Designing an antibody Fv against a bacterial DUF2132 domain-containing protein

The target is a bacterial DUF2132 domain-containing protein: MISKDPKKDGLAGRVTKLKDSEQRNNPLHGVRLDAILEELVAKLGWEELGKKINIRSFNYDPSIKSSLAFLRKTPWAREKVEQLYLRVIKK

The starting Fv, numbered sequentially along each chain: VH: QVQLVQSGAEVKKPGASVKVSCKASGYTFTDYYIHWVRQAPGQGLEWMGYINPDSGNTKYNEKFKGKATMTSDTSASTAYMELSSLRSDDTAVYYCARLKRDEDHPLDYWGQGTTVTVSS VL: DIVMTQSPSTLSASVGDRVTITCKASQSIYNQLAWYQQKPGKAPKLLISDASTLRSGVPSRFSGSGSGTEFTLTISSLQPDDFATYFCQQYLSSPDTFGQGTKLEIK

The two are predicted to dock like this:
Amino acid sequence: MISKDPKKDGLAGRVTKLKDSEQRNNPLHGVRLDAILEELVAKLGWEELGKKINIRSFNYDPSIKSSLAFLRKTPWAREKVEQLYLRVIKK
Amino acid sequence: QVQLVQSGAEVKKPGASVKVSCKASGYTFTDYYIHWVRQAPGQGLEWMGYINPDSGNTKYNEKFKGKATMTSDTSASTAYMELSSLRSDDTAVYYCARLKRDEDHPLDYWGQGTTVTVSS
Amino acid sequence: DIVMTQSPSTLSASVGDRVTITCKASQSIYNQLAWYQQKPGKAPKLLISDASTLRSGVPSRFSGSGSGTEFTLTISSLQPDDFATYFCQQYLSSPDTFGQGTKLEIK
């Protein structure tokens, strides 16, 4: 049956006074950067990750440790990683 | 004091090979990649690739795959690059330079360069 | 590959002049750009990292600016020691690439 319902928060989101918090609607709230990176590497591998986000950390002898060090200091790179995670894992 | 000291100039005939060394001092050798960059006469700089002395891992610019082989000896704090099947267009100055792996820096210290001349 | 294009290729100037060298990237490299100075027969010397950060020991007459795709190196008052070739380099993504160089000559 074709029924178009407007997008709706979960019931909890609706009852929580929904205007106040980008944090409550942030799909990455409570998700640690190291967990994000570990899941992306597990799903894609370093080679595919480096093709999708072509930065040194993902292409020059990559490791979780070195990549986290870079991402924590580099907001634009962290944002690319978080957006890829949402696109690939959290869909 | 950070230093990268390269081996001396080489003159080779086409078809030969050459191995250039890059000896590091004044820092923890295994904390840094060693990158190789070439400069043909009158030309700009071309990145050739790197070795991570800690792991032995390498990455090559596609242009130099099959031409260059990068190795290191951590006990000697020395990196090497071997060029095989030399041709006249391999004539260039070859530089080594260091890069800290987990920092967002460019190549901060360079060797003095090794001139390789390939002539018949 | 990210292409780095410098302009001008050659620049003639006199001691005391203010000069500007431009580097353009074929796509955004944020601030991941370095400037190097190279004198004949010598290795390149790192002058500026992160587009604008002057390296220790480099004279304050050198400065860098820009982000994204367009960057400049400025020398506020040329000294005799400054006549050299200047290269930009992007280090955002592999392979690292260099501009073709700008030769700064005495007029």

All structures here are computed, and every statement about binding comes from a predicted score for the interface, not from a measurement.

1. What does VH S55K do to the starting design? It replaces a small CDR-H2 serine with a long, positively charged lysine. The serine has no assignable partners, because the starting Fv cannot be placed reliably on the target. Predicted binding is essentially unchanged, and the starting design remains the running best. The lysine only grazes target D61, so the opposite charges probably never form a pair stable enough to matter.

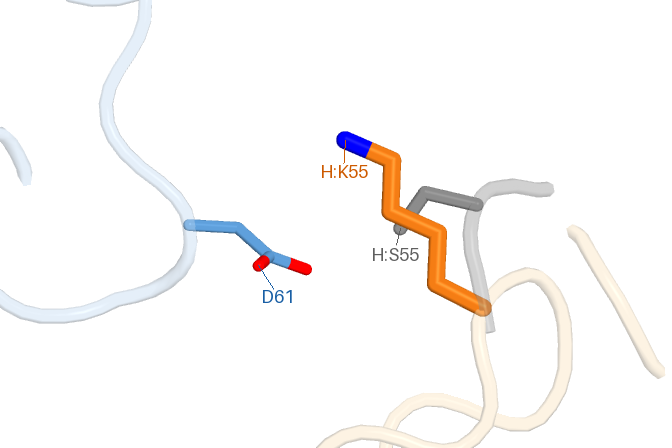
VH S55K beside target D61, with the old side chain in gray, the new one in orange and the target in blue. Only one of the repeated predictions is pictured each time, with dashes for its possible hydrogen bonds; the description keeps to bonds found in a majority of the models.

2. How does the design respond to VL Y30G, which removes an aromatic side chain of uncertain contacts from CDR-L1? The variant scores below the running best and is dropped. Its placement is also unreliable, so contacts cannot explain the loss. Glycine offers little surface to bury and makes a loop more flexible, and either effect could contribute.

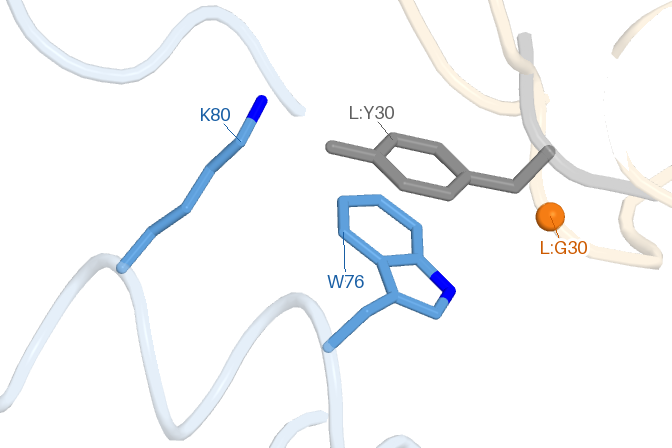
VL Y30G, shown with target W76 and K80.

3. What follows from VH N57Y + VL Y91R? A ring enters CDR-H2 while another gives way to a positive charge in CDR-L3, and neither old residue has dependable contacts. Predicted binding is reduced, and neither mutation is kept. The complex remains poorly defined, and the cost cannot be divided between the two changes.

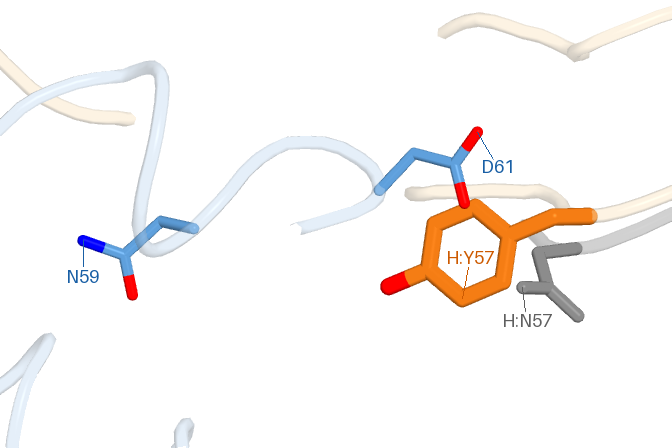
VH N57Y, shown with target N59 and D61.

4. Does VH Y33K change the prediction? The CDR-H1 tyrosine, whose partners are unresolved, becomes a flexible cation. This variant scores about level with the running best, which stays as it is. The Fv still has no settled position, suggesting that lysine anchors it no better than tyrosine does.

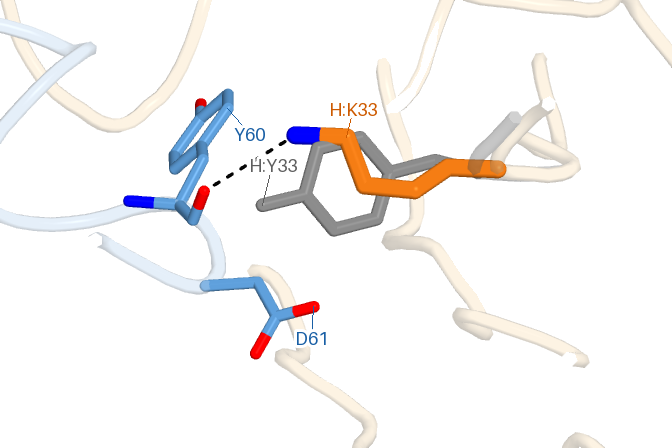
VH Y33K with target Y60 and D61, the earlier binder superimposed on the new pose.

5. What happens when VL D96L exchanges a CDR-L3 carboxylate for a branched hydrocarbon? The aspartate's contacts cannot be read from the starting model. Predicted binding is reduced, so the aspartate stays. The variant gives no trustworthy structure either, and the idea that this position needs its negative charge is only an inference.

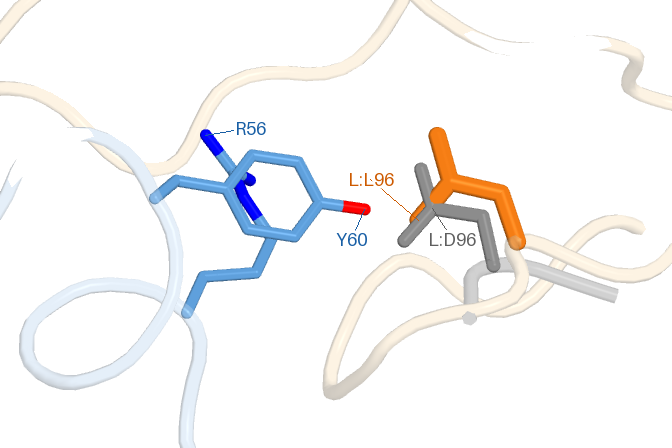
VL D96L, shown with target R56 and Y60.

6. How does VH N57Y + VL D96A fare? It enlarges the CDR-H2 asparagine and trims the CDR-L3 aspartate to alanine, both at sites without established partners. The pair scores below the running best and is discarded. No reliable interface emerges. Losing the acid could be responsible, as in variant 5, but VH N57Y has not been tested alone and may share the cost.

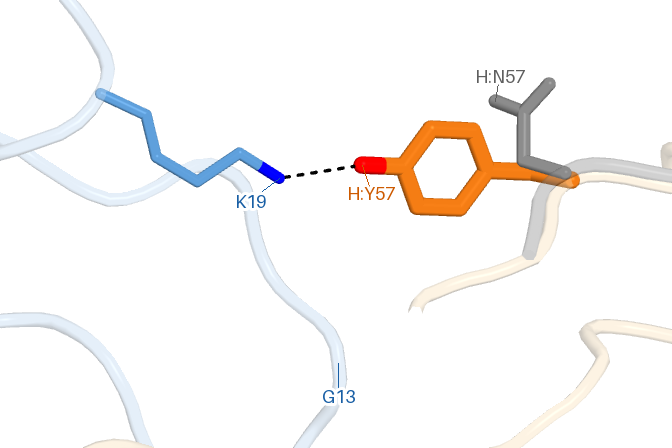
VH N57Y with target G13 and K19, the earlier binder superimposed on the new pose.

7. What is the effect of VH Y50E, which turns a CDR-H2 tyrosine with undetermined contacts into an acid? Predicted binding is reduced, and the running best stands. With the placement still uncertain, no particular contact accounts for this. One plausible reading is that the site favors a nonpolar surface, since a carboxylate is costly to remove from water.

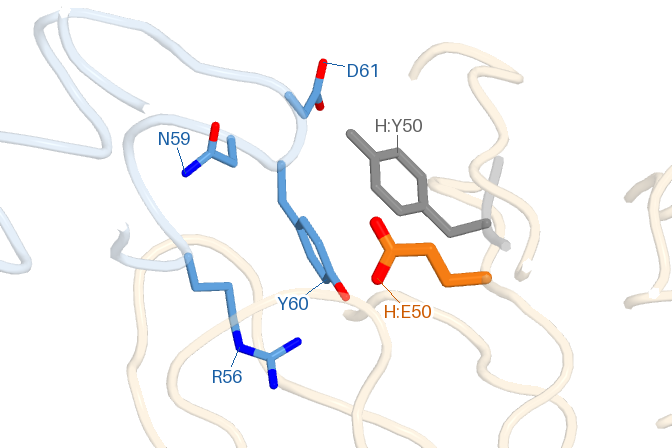
VH Y50E, shown with target R56, N59, Y60 and D61.

8. What does a larger hydrophobic side chain do in VL L92W? The CDR-L3 leucine it replaces has no contacts that can be trusted. The tryptophan variant scores below the running best and is set aside. The bulky indole may be hard to accommodate, although the modelled complex is too uncertain to show it.

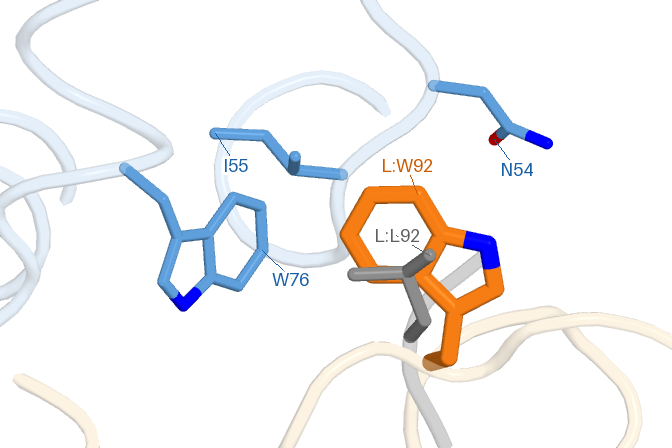
VL L92W, shown with target N54, I55 and W76.

9. What comes of VH Y33F, which keeps the CDR-H1 ring and removes its hydroxyl? As in variant 4, the tyrosine's partners are unresolved. Predicted binding is improved, and this variant becomes the running best. The Fv now takes up a defined position, with VH F33 lying against target Y60 and D61. Since neither tyrosine nor lysine achieves this, the site appears to prefer a nonpolar side chain without a polar tip.

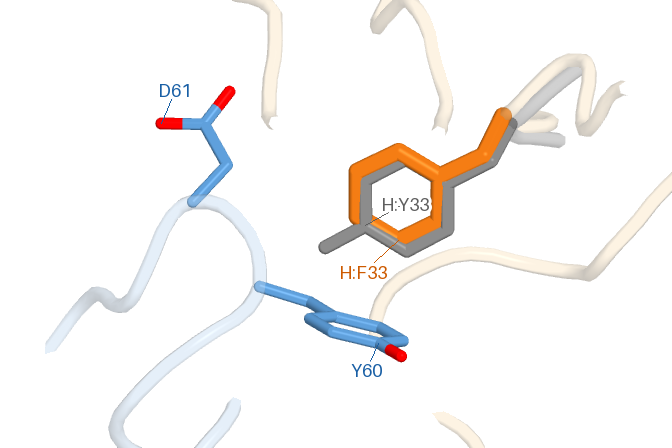
VH Y33F, shown with target Y60 and D61.

10. How does VL Y91D compare with the new running best? The tyrosine rests against target R56 and hydrogen-bonds to it through the backbone. The variant scores below the running best, so the tyrosine is retained. The aspartate preserves both interactions and adds a salt bridge to R56, while VH E103 gains another with target K73. These contacts do not explain the decline. The new ion pairs may fail to repay the cost of desolvating an acid and losing a broad ring, a reading compatible with variant 3, which also removes that ring.

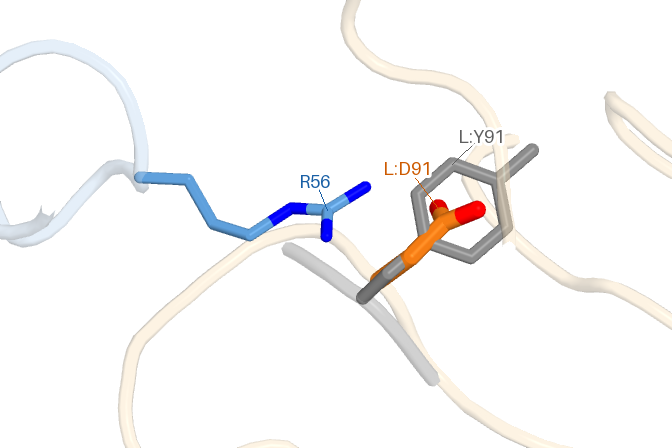
VL Y91D with target R56, the earlier binder superimposed on the new pose.

11. What does one extra methylene do in VL D96E? In the running best, the aspartate forms a salt bridge with target R56 and both touches and hydrogen-bonds to target Y60. The variant scores above the running best and takes its place. Glutamate keeps all these interactions and also lies against R56. Its longer reach probably gives a closer fit while preserving the charge that leucine and alanine lack.

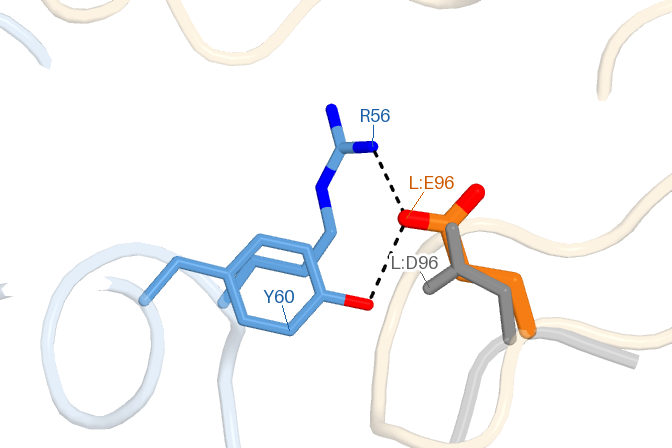
VL D96E, shown with target R56 and Y60.

12. What results from VH Y50I + VL Q32Y? VH Y50 sits against target Y60 and hydrogen-bonds to the backbone of target D61, while VL Q32 in CDR-L1 touches target W76. Predicted binding is greatly improved, and both mutations join the running best. The isoleucine still meets Y60, without the bond to D61, and the new tyrosine meets W76. Elsewhere, hydrogen bonds appear between VH K59 and target N59, between the VH E103 backbone and target R56, and between VL S93 and the target N54 backbone. In exchange, VH H35 leaves Y60, and R56 loses its salt bridge with VH D104 and its backbone hydrogen bond with VL L92. An aromatic partner may suit W76, and a compact hydrophobe may suit Y60 where the glutamate of variant 7 does not, but neither mutation can be credited separately.

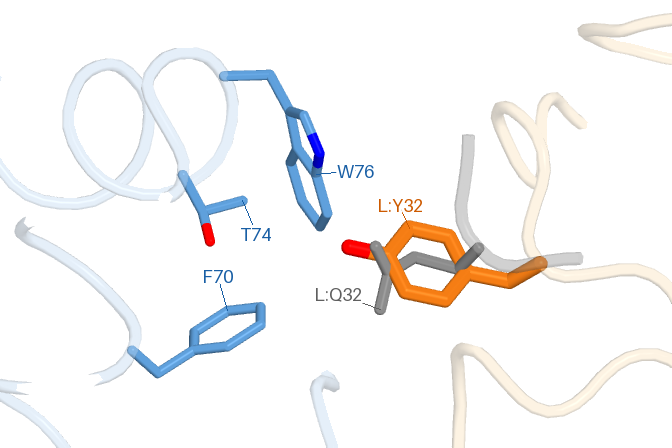
VL Q32Y, shown with target F70, T74 and W76.

13. How does VL S93L affect the interface? The CDR-L3 serine touches target N54 and hydrogen-bonds to its backbone. This variant scores far below the running best and is rejected. Leucine contacts target N54 and I55 but cannot make the hydrogen bond. VH H35 returns to target Y60, and VH D104 and VL Y32 reach target K7. The added contacts apparently cannot replace a small hydroxyl group that satisfies the target's backbone.

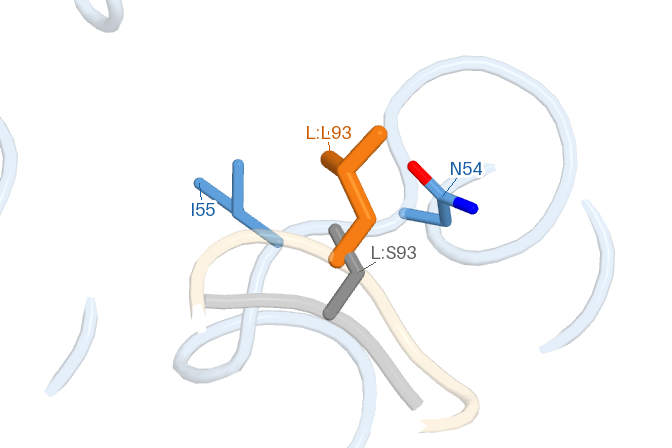
VL S93L, shown with target N54 and I55.

14. What happens when VH D104I + VL E96V makes two acids hydrophobic? VH D104 in CDR-H3 touches target F70, and VL E96 holds the salt bridge to target R56 and the hydrogen bond to target Y60. Predicted binding is sharply reduced, so both acids stay. The isoleucine contacts R56 and F70. The valine touches Y60 and hydrogen-bonds to it through the backbone, but the salt bridge is gone. So are the VH K59 bond to target N59 and the packing of VL Y91 against R56, although VH H35 and VL S94 gain contact with Y60 and VL L92 regains its backbone bond to R56. Losing the charge at VL 96 is a likely cause, given variant 5, but a contribution from VH D104I cannot be excluded.

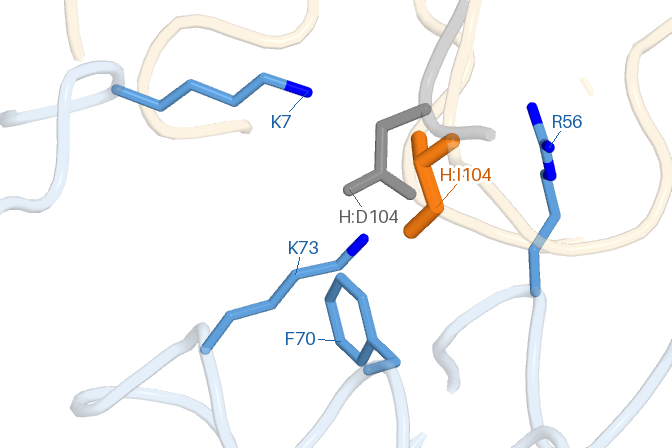
VH D104I, shown with target K7, R56, F70 and K73.

15. What does VL D50L do in CDR-L2, where the aspartate makes no persistent contact with the target? Predicted binding is about the same, and the running best is kept. The leucine finds no lasting partner either, which probably explains the tolerance. CDR-H3 trades some contacts: the backbone hydrogen bond to target R56 passes from VH E103 to VH D102, VH E103 touches R56 and bonds to the target S57 backbone, and VH D104 leaves target F70.

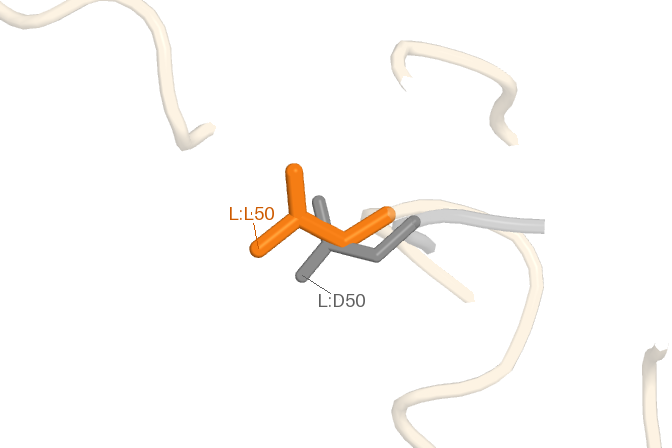
VL D50L, with no target residue near enough to be drawn.

The best design overall is variant 12, which carries VH Y33F + VH Y50I + VL Q32Y + VL D96E. It scores far above the starting design, and its interface is predicted with confidence.

Its sequence is: VH: QVQLVQSGAEVKKPGASVKVSCKASGYTFTDYFIHWVRQAPGQGLEWMGIINPDSGNTKYNEKFKGKATMTSDTSASTAYMELSSLRSDDTAVYYCARLKRDEDHPLDYWGQGTTVTVSS VL: DIVMTQSPSTLSASVGDRVTITCKASQSIYNYLAWYQQKPGKAPKLLISDASTLRSGVPSRFSGSGSGTEFTLTISSLQPDDFATYFCQQYLSSPETFGQGTKLEIK

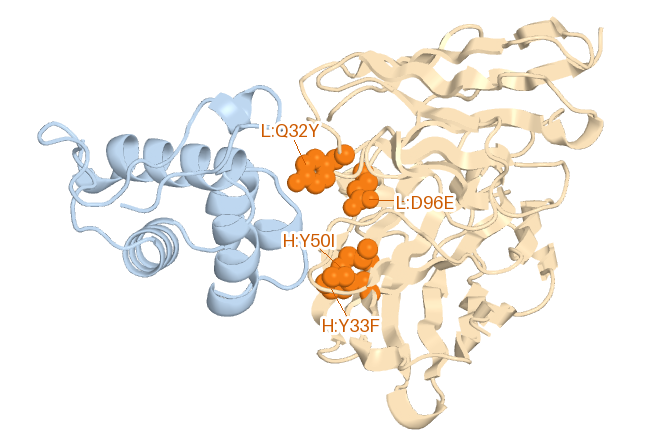
The final complex, with the target in pale blue, the binder in pale orange and the side chains that differ from the start as orange spheres.

The predictions favor a binder built around target R56 and Y60. VL 96 engages both and does best as an acid, with glutamate ahead of aspartate. R56 also lies against VL Y91 and VH L99 and hydrogen-bonds to the backbones of VL Y91, VH E103 and VH H105. Around Y60, the favored surface is nonpolar: phenylalanine at VH 33, the framework tryptophan at VH 47 and isoleucine at VH 50. Target W76 meets a second hydrophobic patch, made of VL Y30, Y32 and L92. The support for VH I50 and VL Y32 applies to them only as a pair.

Polar side chains complete the modelled interface. VH N52, S55 and N57 hydrogen-bond to target D61, VH K59 to target N59, and VL S93 to the backbone of target N54, where a small hydroxyl is strongly preferred to leucine.

The predictions disfavor hydrophobic replacements at VL 93 and VL 96, an acid at VH 50 or VL 91, glycine at VL 30 and tryptophan at VL 92, though several of these were tried only while the Fv's placement was uncertain. Extra contacts, even salt bridges, do not by themselves improve predicted binding when they come at the cost of a well-placed ring or hydrogen bond.